# Designing a minibinder against a bacterial YbaK-domain protein

A phenylalanine on a target strand sat at the heart of this site, with lysines and arginines nearby. The target was a bacterial YbaK/aminoacyl-tRNA synthetase-associated domain-containing protein, and the binder had 74 residues. All structures and binding effects were computed rather than measured, and may be mistaken.

Target: MICEAGPVSDPTPDPSLLHPLVAAAVERLDVVADVVPCDPDAADTAVFCETYGYELDDSANTIVVVGKGADPVHAACVVLASAKLSVNSVVRKRLGTKKASFAPGDTTRELTDMEIGGVTALGLPADLPLWVDAAVMSRDRIILGGGNRSSKLVLAPAELLKVPGVEVVPDLAVPVD

Starting binder: SKYNPDEVLVGEIIHKDRLIRIYAVPVKKDLYGAAPKSPYLYNVEIEDLIDGDEEMFTLQDEDELIDFLKELLA

The predicted pose of the binder on its target:
């Protein structure tokens, strides 16, 4: 049985597990988080959540969006994996564009230096706006990527508020189902 | 389209002086990370043929696309 509903152990981050940019951000911002290895054979979200006692709906995706045009603009959006990003409304308005979309994988890699499937909210470039959906903040704990495909971070969503310039955005995503 | 090299033009409509192009974009795990819910998303490009103004809308599955087109072409 994993750590029942009691207090989570307080391990320090292990930099060898996280992407280097993520590890540096955790240290610099004094983020309190559990670092969890993500074995490819145990990458099933349901198995991961059952093993560590987390709800499937506590997984959060970090998604890079783009406003197309002569001078493209980008932002990173943190949303629950169970929610649908409000691209044509909230994102479009906040980017100030008539052409909002998901950033292609190559663009996301270039902007973040992170592996697709592991992109996360900590360790992003300072000039990339970071928006967190308000529903994310309602969770007790969230699961983020570790910047690579072999690690995850588990932390209270309030730890994301340590990122300079972060914004909590109402209705950045909407629930599906 | 020049916005995504993998996209495929699947529809083109002229309606009320607007050129509407519909692109299907394969959703690969490499684009969003794990577990995308739909195999495609759709970019709808709209050009106003009178003044050349352009917009683009992103629909995340076929149901969204169909609902969007019904409203757009009403």
């Amino acid at each position: 049985m994993i750590c029942e509903a009691g207090p989570v152990s307080d391990p320090t981050p292990d930099p060898s597990l996280l992407h280097p940019l993520v590890a540096a951000a955790v240290e610099r911002l004094d983020v309190v988080a559990d670092v969890v290895p993500c074995d490819p054979d145990a990458a099933d979200t349901a198995v991961f959540c059952e093993t560590y006692g987390y709800e499937l709906d506590d997984s959060a995706n970090t998604i890079v969006v783009v406003g197309k045009g002569a001078d493209p603009v980008h932002a990173a959006c943190v949303v629950l994996a169970s929610a649908k990003l409000s691209v044509n409304s909230v994102v479009r308005k906040r980017l100030g564009t008539k052409k909002a979309s998901f950033a292609p994988g190559d663009t996301t890699r270039e902007l973040t230096d992170m592996e697709i499937g592991g992109v996360t909210a900590l360790g992003l470039p300072a000039d990339l706006p970071l928006w967190v959906d308000a529903a994310v903040m309602s969770r007790d704990r969230i699961i983020l990527g570790g910047g690579n495909r072999s690690s995850k971070l588990v932390l209270a969503p309030a730890e994301l508020l340590k990122v300079p310039g972060v914004e909590v955005v109402p209705d950045l995503a909407v629930p599906v189902d | 389209s020049k916005y995504n090299p993998d996209e495929v033009l699947v529809g083109e409509i002229i309606h009320k002086d607007r050129l509407i192009r519909i692109y299907a974009v394969p959703v690969k795990k490499d684009l969003y990370g794990a577990a995308p819910k739909s195999p495609y998303l759709y970019n709808v490009e709209i050009e106003d043929l009178i003044d050349g103004d352009e917009e683009m809308f992103t629909l995340q599955d076929e149901d969204e696309l169909i609902d969007f087109l019904k409203e757009l072409l009403a």

Each mutant was built on and compared with the template, the best design up to that point. All swaps were in the binder.

## E55P/F57V

On the binder's fourth strand, Glu55 formed a salt bridge with target Arg92, and Phe57 lay against target Asn88 and Arg92. There was reason to expect much weaker binding from these swaps. No reliable pose emerged. Proline removes both a charge and a backbone NH, and valine covers less surface, so either could have been responsible.

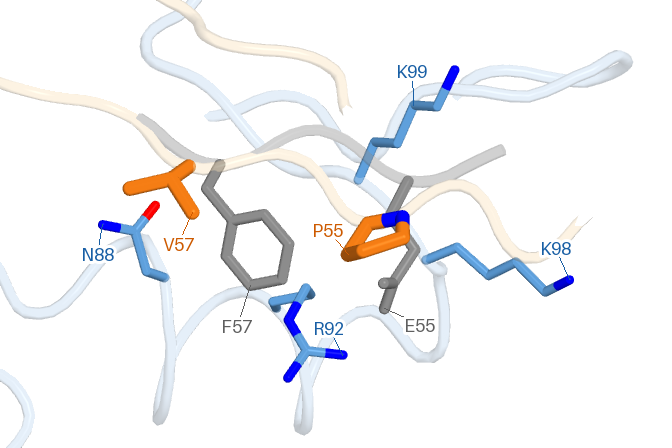
E55P/F57V near target Asn88, Arg92, Lys98 and Lys99, with old side chains gray, new ones orange and target residues blue. Here and below, any dashes link polar atoms that lie close in one sampled model; some don't hold up in repeat predictions, and the text doesn't count them.

## G33I/L41E/T58S

Binder Gly33 had no steady contact, Leu41 and Thr58 touched target Phe102, and Thr58 hydrogen-bonded to target Asn88, Ala100 and Ser101. Versus the template, this mutant was probably a far weaker binder. Its placement was uncertain. A carboxylate beside the phenylalanine ring was one plausible cause.

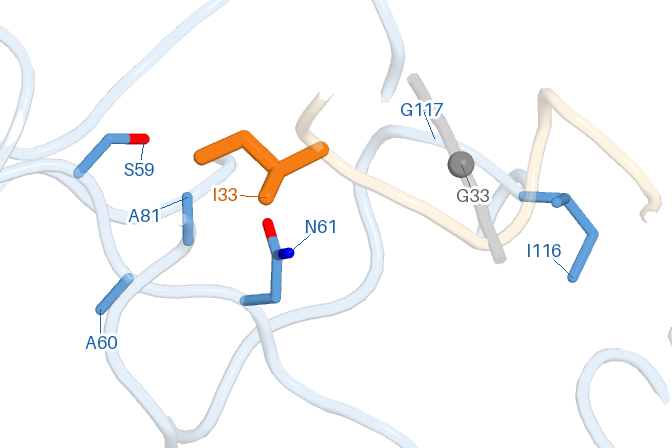
G33I laid onto the template's pose, near target Asn61, Ala81, Ile116 and Gly117.

## I13V/D30E

Binder Ile13 made no lasting contact, while loop residue Asp30 paired with target Arg149. With these swaps, engagement would likely be enhanced, and the mutant became the template. Glu30 lay against target Ile116 and Gly117 instead, and binder Leu31 shifted from target Pro104 to Ile116. The longer side chain may have seated the loop better, although V13 was not tested separately.

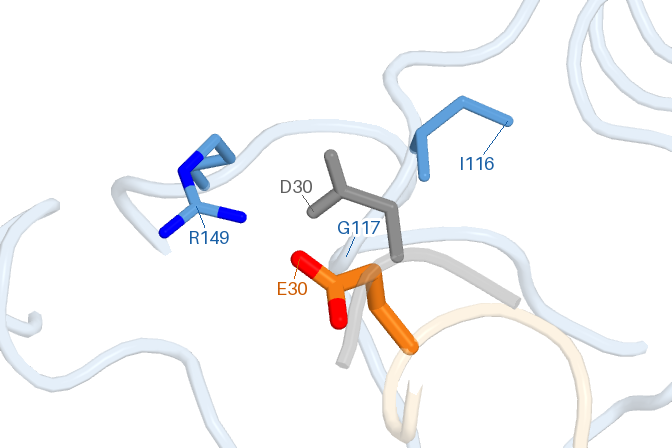
D30E near target Ile116, Gly117 and Arg149, with the old binder laid onto the new pose.

## Y3M/A34P/M56V

Binder Tyr3 touched target Lys68, Ala34 grazed Ala81, and Met56 lay against the target's Lys68, Lys99 and Ser101. There was reason to expect stronger binding, and all three swaps were carried forward. Met3 spread across target Lys68 and Lys99 through Ser101, Pro34 met Ala81, and Val56 kept the backbone bond to Lys98. The flexible methionine perhaps filled space freed by the smaller valine.

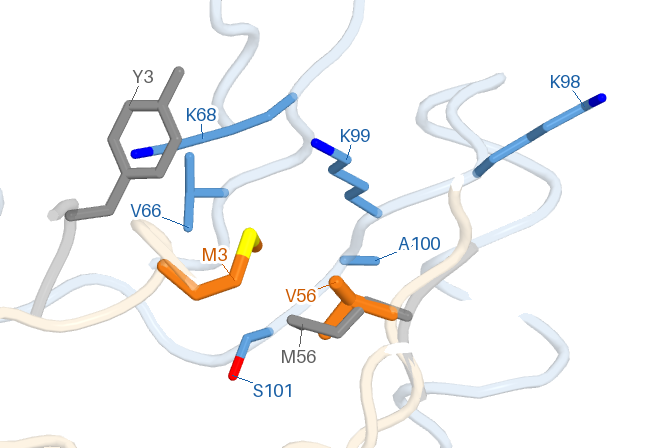
Y3M/M56V near target Lys68, Lys99, Ala100 and Ser101, with the old binder laid onto the new pose.

## L31W/Y32V

Binder Leu31 nestled among target Gly105, Thr108 and Ile116, and Tyr32 rested on target Phe102. Against the template, this mutant was probably much the weaker binder. Trp31 moved to Phe102, and Val32 lost steady contact. Tryptophan may have been too large for leucine's niche, and valine too short to replace the ring.

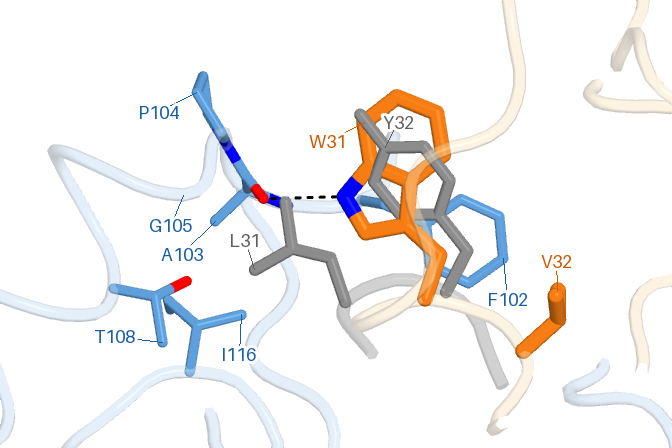
L31W/Y32V near target Phe102, Gly105, Thr108 and Ile116.

## K2N/M3F/E30Y/L31F

Binder Lys2 and Met3 contacted target Lys68, while Glu30 touched target Gly117 and Leu31 occupied its niche. These swaps would likely impair engagement. The pose shifted: Asn2 and Phe3 lost steady contact, Tyr30 met target Ile116, and Phe31 moved to Phe102. Again, a ring at position 31 seemed a poor fit.

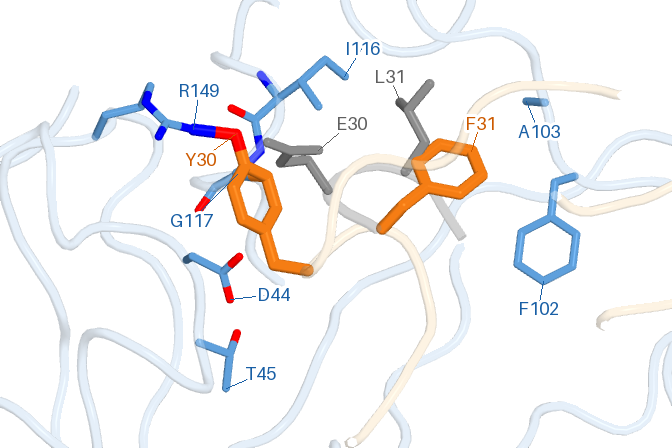
L31F/E30Y near target Phe102, Ile116, Gly117 and Arg149.

## K2F/Y32W/K37I/E54D

Binder Lys2 made a backbone bond to target Lys68, Tyr32 touched Phe102, Lys37 brushed the target's C-terminus, and Glu54 paired with target Lys99. Weaker binding was to be expected. Trp32 and Asp54 kept their partners, but Asp54 no longer packed against Lys99, Phe2 lost the bond, and Ile37 had no steady contact. Small losses may have added up.

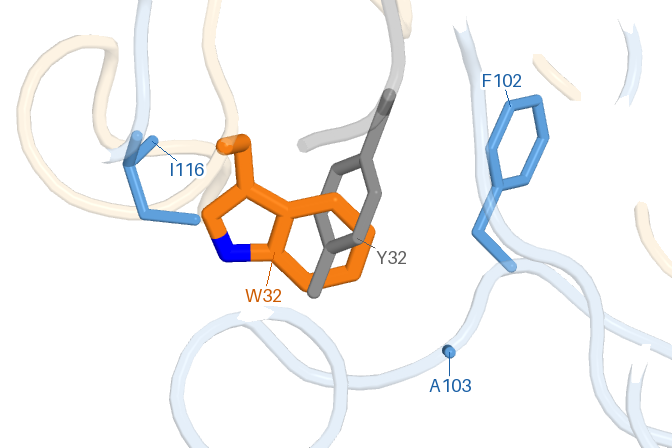
Y32W near target Phe102, Ala103 and Ile116, with the old binder laid onto the new pose.

## M3L/L31V/F57Q

Binder Met3 reached target Lys68 and Lys99 through Ser101, Leu31 filled its niche, and Phe57 covered target Asn88 and Arg92. This mutant probably bound far more weakly than the template. Leu3 and Val31 kept only some contacts. Gln57 hydrogen-bonded to Asn88 but left Arg92, whose salt bridge with binder Glu55 also vanished. The ring may have helped position that arginine.

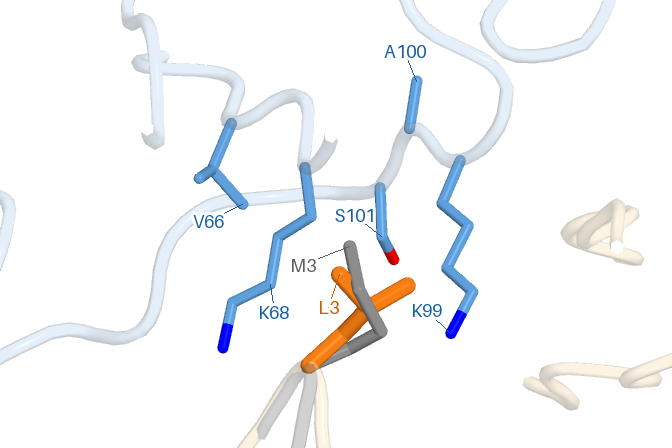
M3L near target Lys68, Lys99, Ala100 and Ser101.

## K37I/F57S/E64D

Binder Lys37 grazed target Val176 and Asp177, Phe57 covered Asn88 and Arg92, and helix residue Glu64 paired with target Lys84. With these swaps, engagement would likely be severely impaired. No dependable pose was found. Losing Phe57 was again a suspect, though the shorter acid might also have fallen short of Lys84.

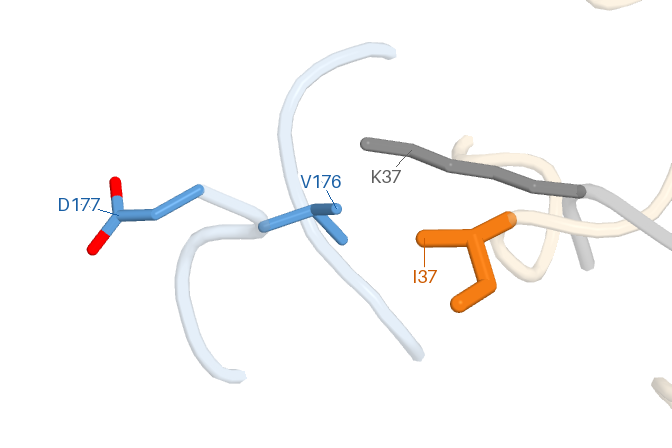
K37I near target Val176 and Asp177.

## N4D/E30G/V56E/Q60L

Binder Asn4 skimmed target Pro104, Glu30 touched Gly117, Val56 lay against Lys99, and Gln60 hydrogen-bonded to the target's Leu85 backbone. There was reason to expect far weaker binding. Asp4 settled on Pro104 and Glu56 paired with target Lys68, but binder Met3 lost contacts, Gly30 hardly reached the target, and Leu60 could not make the hydrogen bond. The new salt bridge apparently failed to compensate.

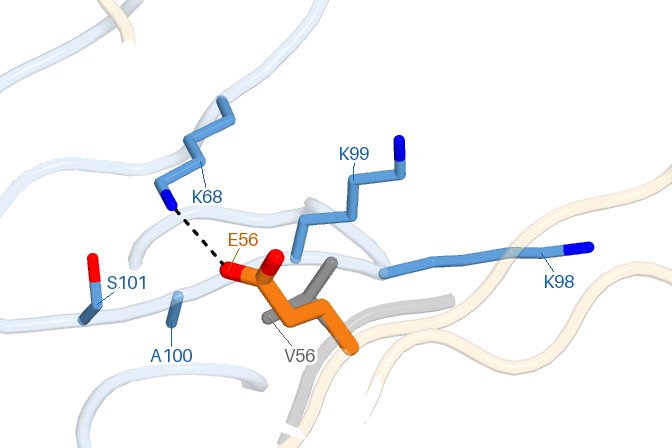
V56E near target Lys68, Lys98, Lys99 and Ser101.

## L31K/Y32F

Binder Leu31 sat among target Gly105, Thr108 and Ile116, with Tyr32 on target Phe102. Beside the template, this mutant was probably a much weaker binder. It could not be placed with confidence. A charge in a largely nonpolar niche seemed the likelier cause, although the missing tyrosine hydroxyl could have mattered.

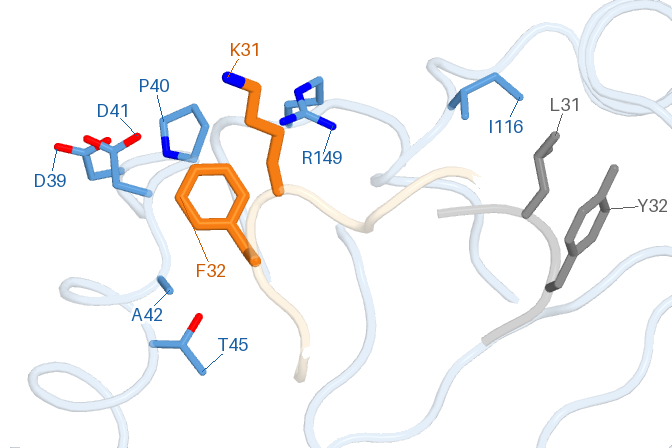
L31K/Y32F laid onto the template's pose, near target Asp41, Thr45, Ile116 and Arg149.

## K37G/E55R

Binder Lys37 was only marginally in contact, whereas Glu55 paired with target Arg92. Engagement would likely suffer greatly from these swaps. Gly37 had no steady contact, Arg55 put positive charge next to Arg92, and the backbone bond between binder Val56 and target Lys98 disappeared. Repulsion plausibly loosened the strand pairing.

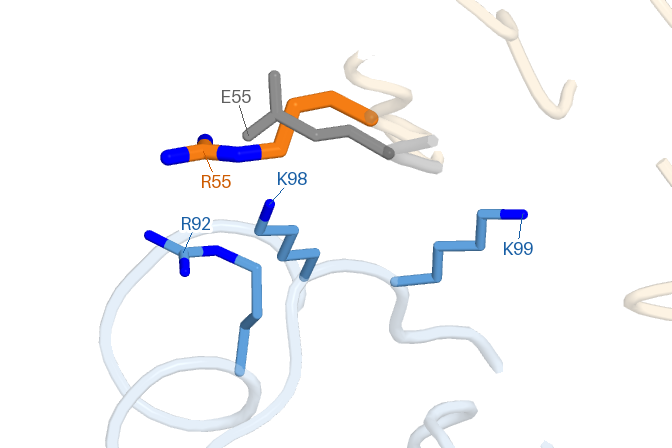
E55R near target Arg92, Lys98 and Lys99.

## P36L/L41F/E47I/T58V

Binder Pro36 and Glu47 had no steady contacts. Leu41 and Thr58 touched target Phe102, with Thr58 also hydrogen-bonding to target Asn88, Ala100 and Ser101. There was reason to expect stronger binding, and this mutant became the template. Leu36, Phe41 and Val58 all met Phe102, while Ile47 stayed clear of the target. Val58 kept only the backbone bond to Asn88, and binder Glu30 paired with target Arg149. Fuller nonpolar packing may have outweighed the lost hydrogen bonds.

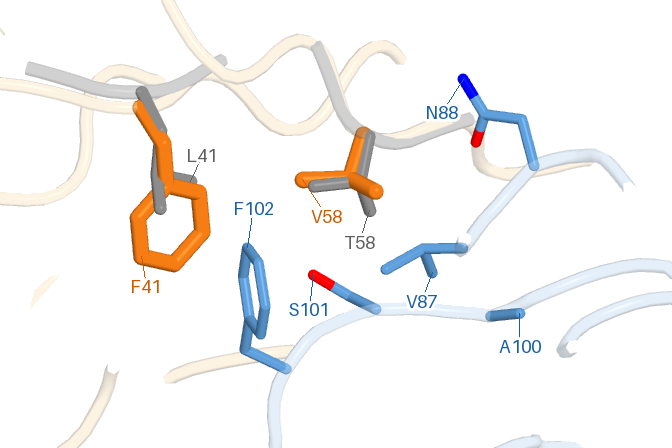
T58V/L41F near target Val87, Asn88, Ala100, Ser101 and Phe102.

## L31V/F41I

Binder Leu31 touched target Gly105, Thr108 and Ile116, and Phe41 lay on target Phe102. The mutant was probably about as good a binder as the template, which was retained. Val31 held Gly105 and Ile116, and Ile41 stayed on Phe102, though binder Leu36 left it. Both positions seemed to tolerate smaller nonpolar side chains.

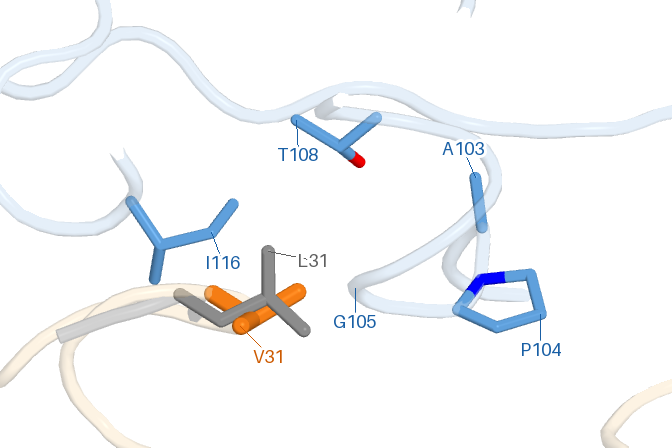
L31V near target Pro104, Gly105, Thr108 and Ile116.

## K2P/D51T/L59F/Q60H

Binder Lys2 bonded to target Lys68, Asp51 had no steady contact, Leu59 grazed target Asn88, and Gln60 bonded to the target's Leu85 backbone. With these swaps, engagement would likely be preserved, and the template stood. Pro2 and His60 kept those hydrogen bonds, while Thr51 and Phe59 stayed peripheral, which probably explained the similarity.

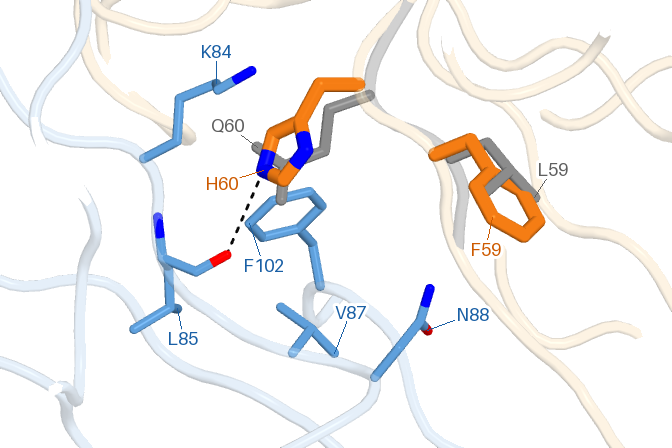
Q60H/L59F near target Lys84, Leu85, Asn88 and Phe102.

## The best design

The best design carried Y3M/I13V/D30E/A34P/P36L/L41F/E47I/M56V/T58V. It was predicted to bind far better than the start, with a confidently modelled interface.

Final binder: SKMNPDEVLVGEVIHKDRLIRIYAVPVKKELYGPALKSPYFYNVEIIDLIDGDEEVFVLQDEDELIDFLKELLA

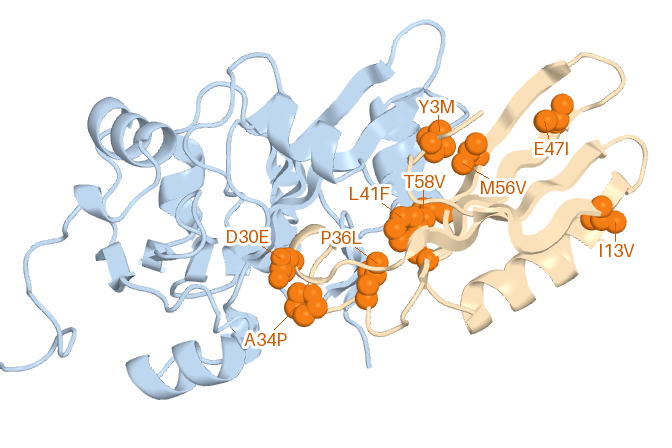
The final complex, with the target pale blue, the binder pale orange and changed side chains as orange spheres.

## What the target wanted

The predictions favored nonpolar packing around target Phe102, from binder Tyr32, Leu36, Val58 and a hydrophobic residue at 41. They also favored backbone pairing through Val56, with Met3 alongside and Phe57 covering target Asn88 and Arg92. Binder acids at 53, 54, 55 and 64 matched target Lys98, Lys99, Arg92 and Lys84, and Glu30 matched Arg149. Position 31 suited a modest aliphatic side chain, and position 60 a hydrogen-bond partner for the target's Leu85 backbone.

The predictions disfavored rings or charge at 31, an acid at 41, positive charge or proline at 55, and loss of the ring at 57. Because swaps always came in groups, each preference remained an inference.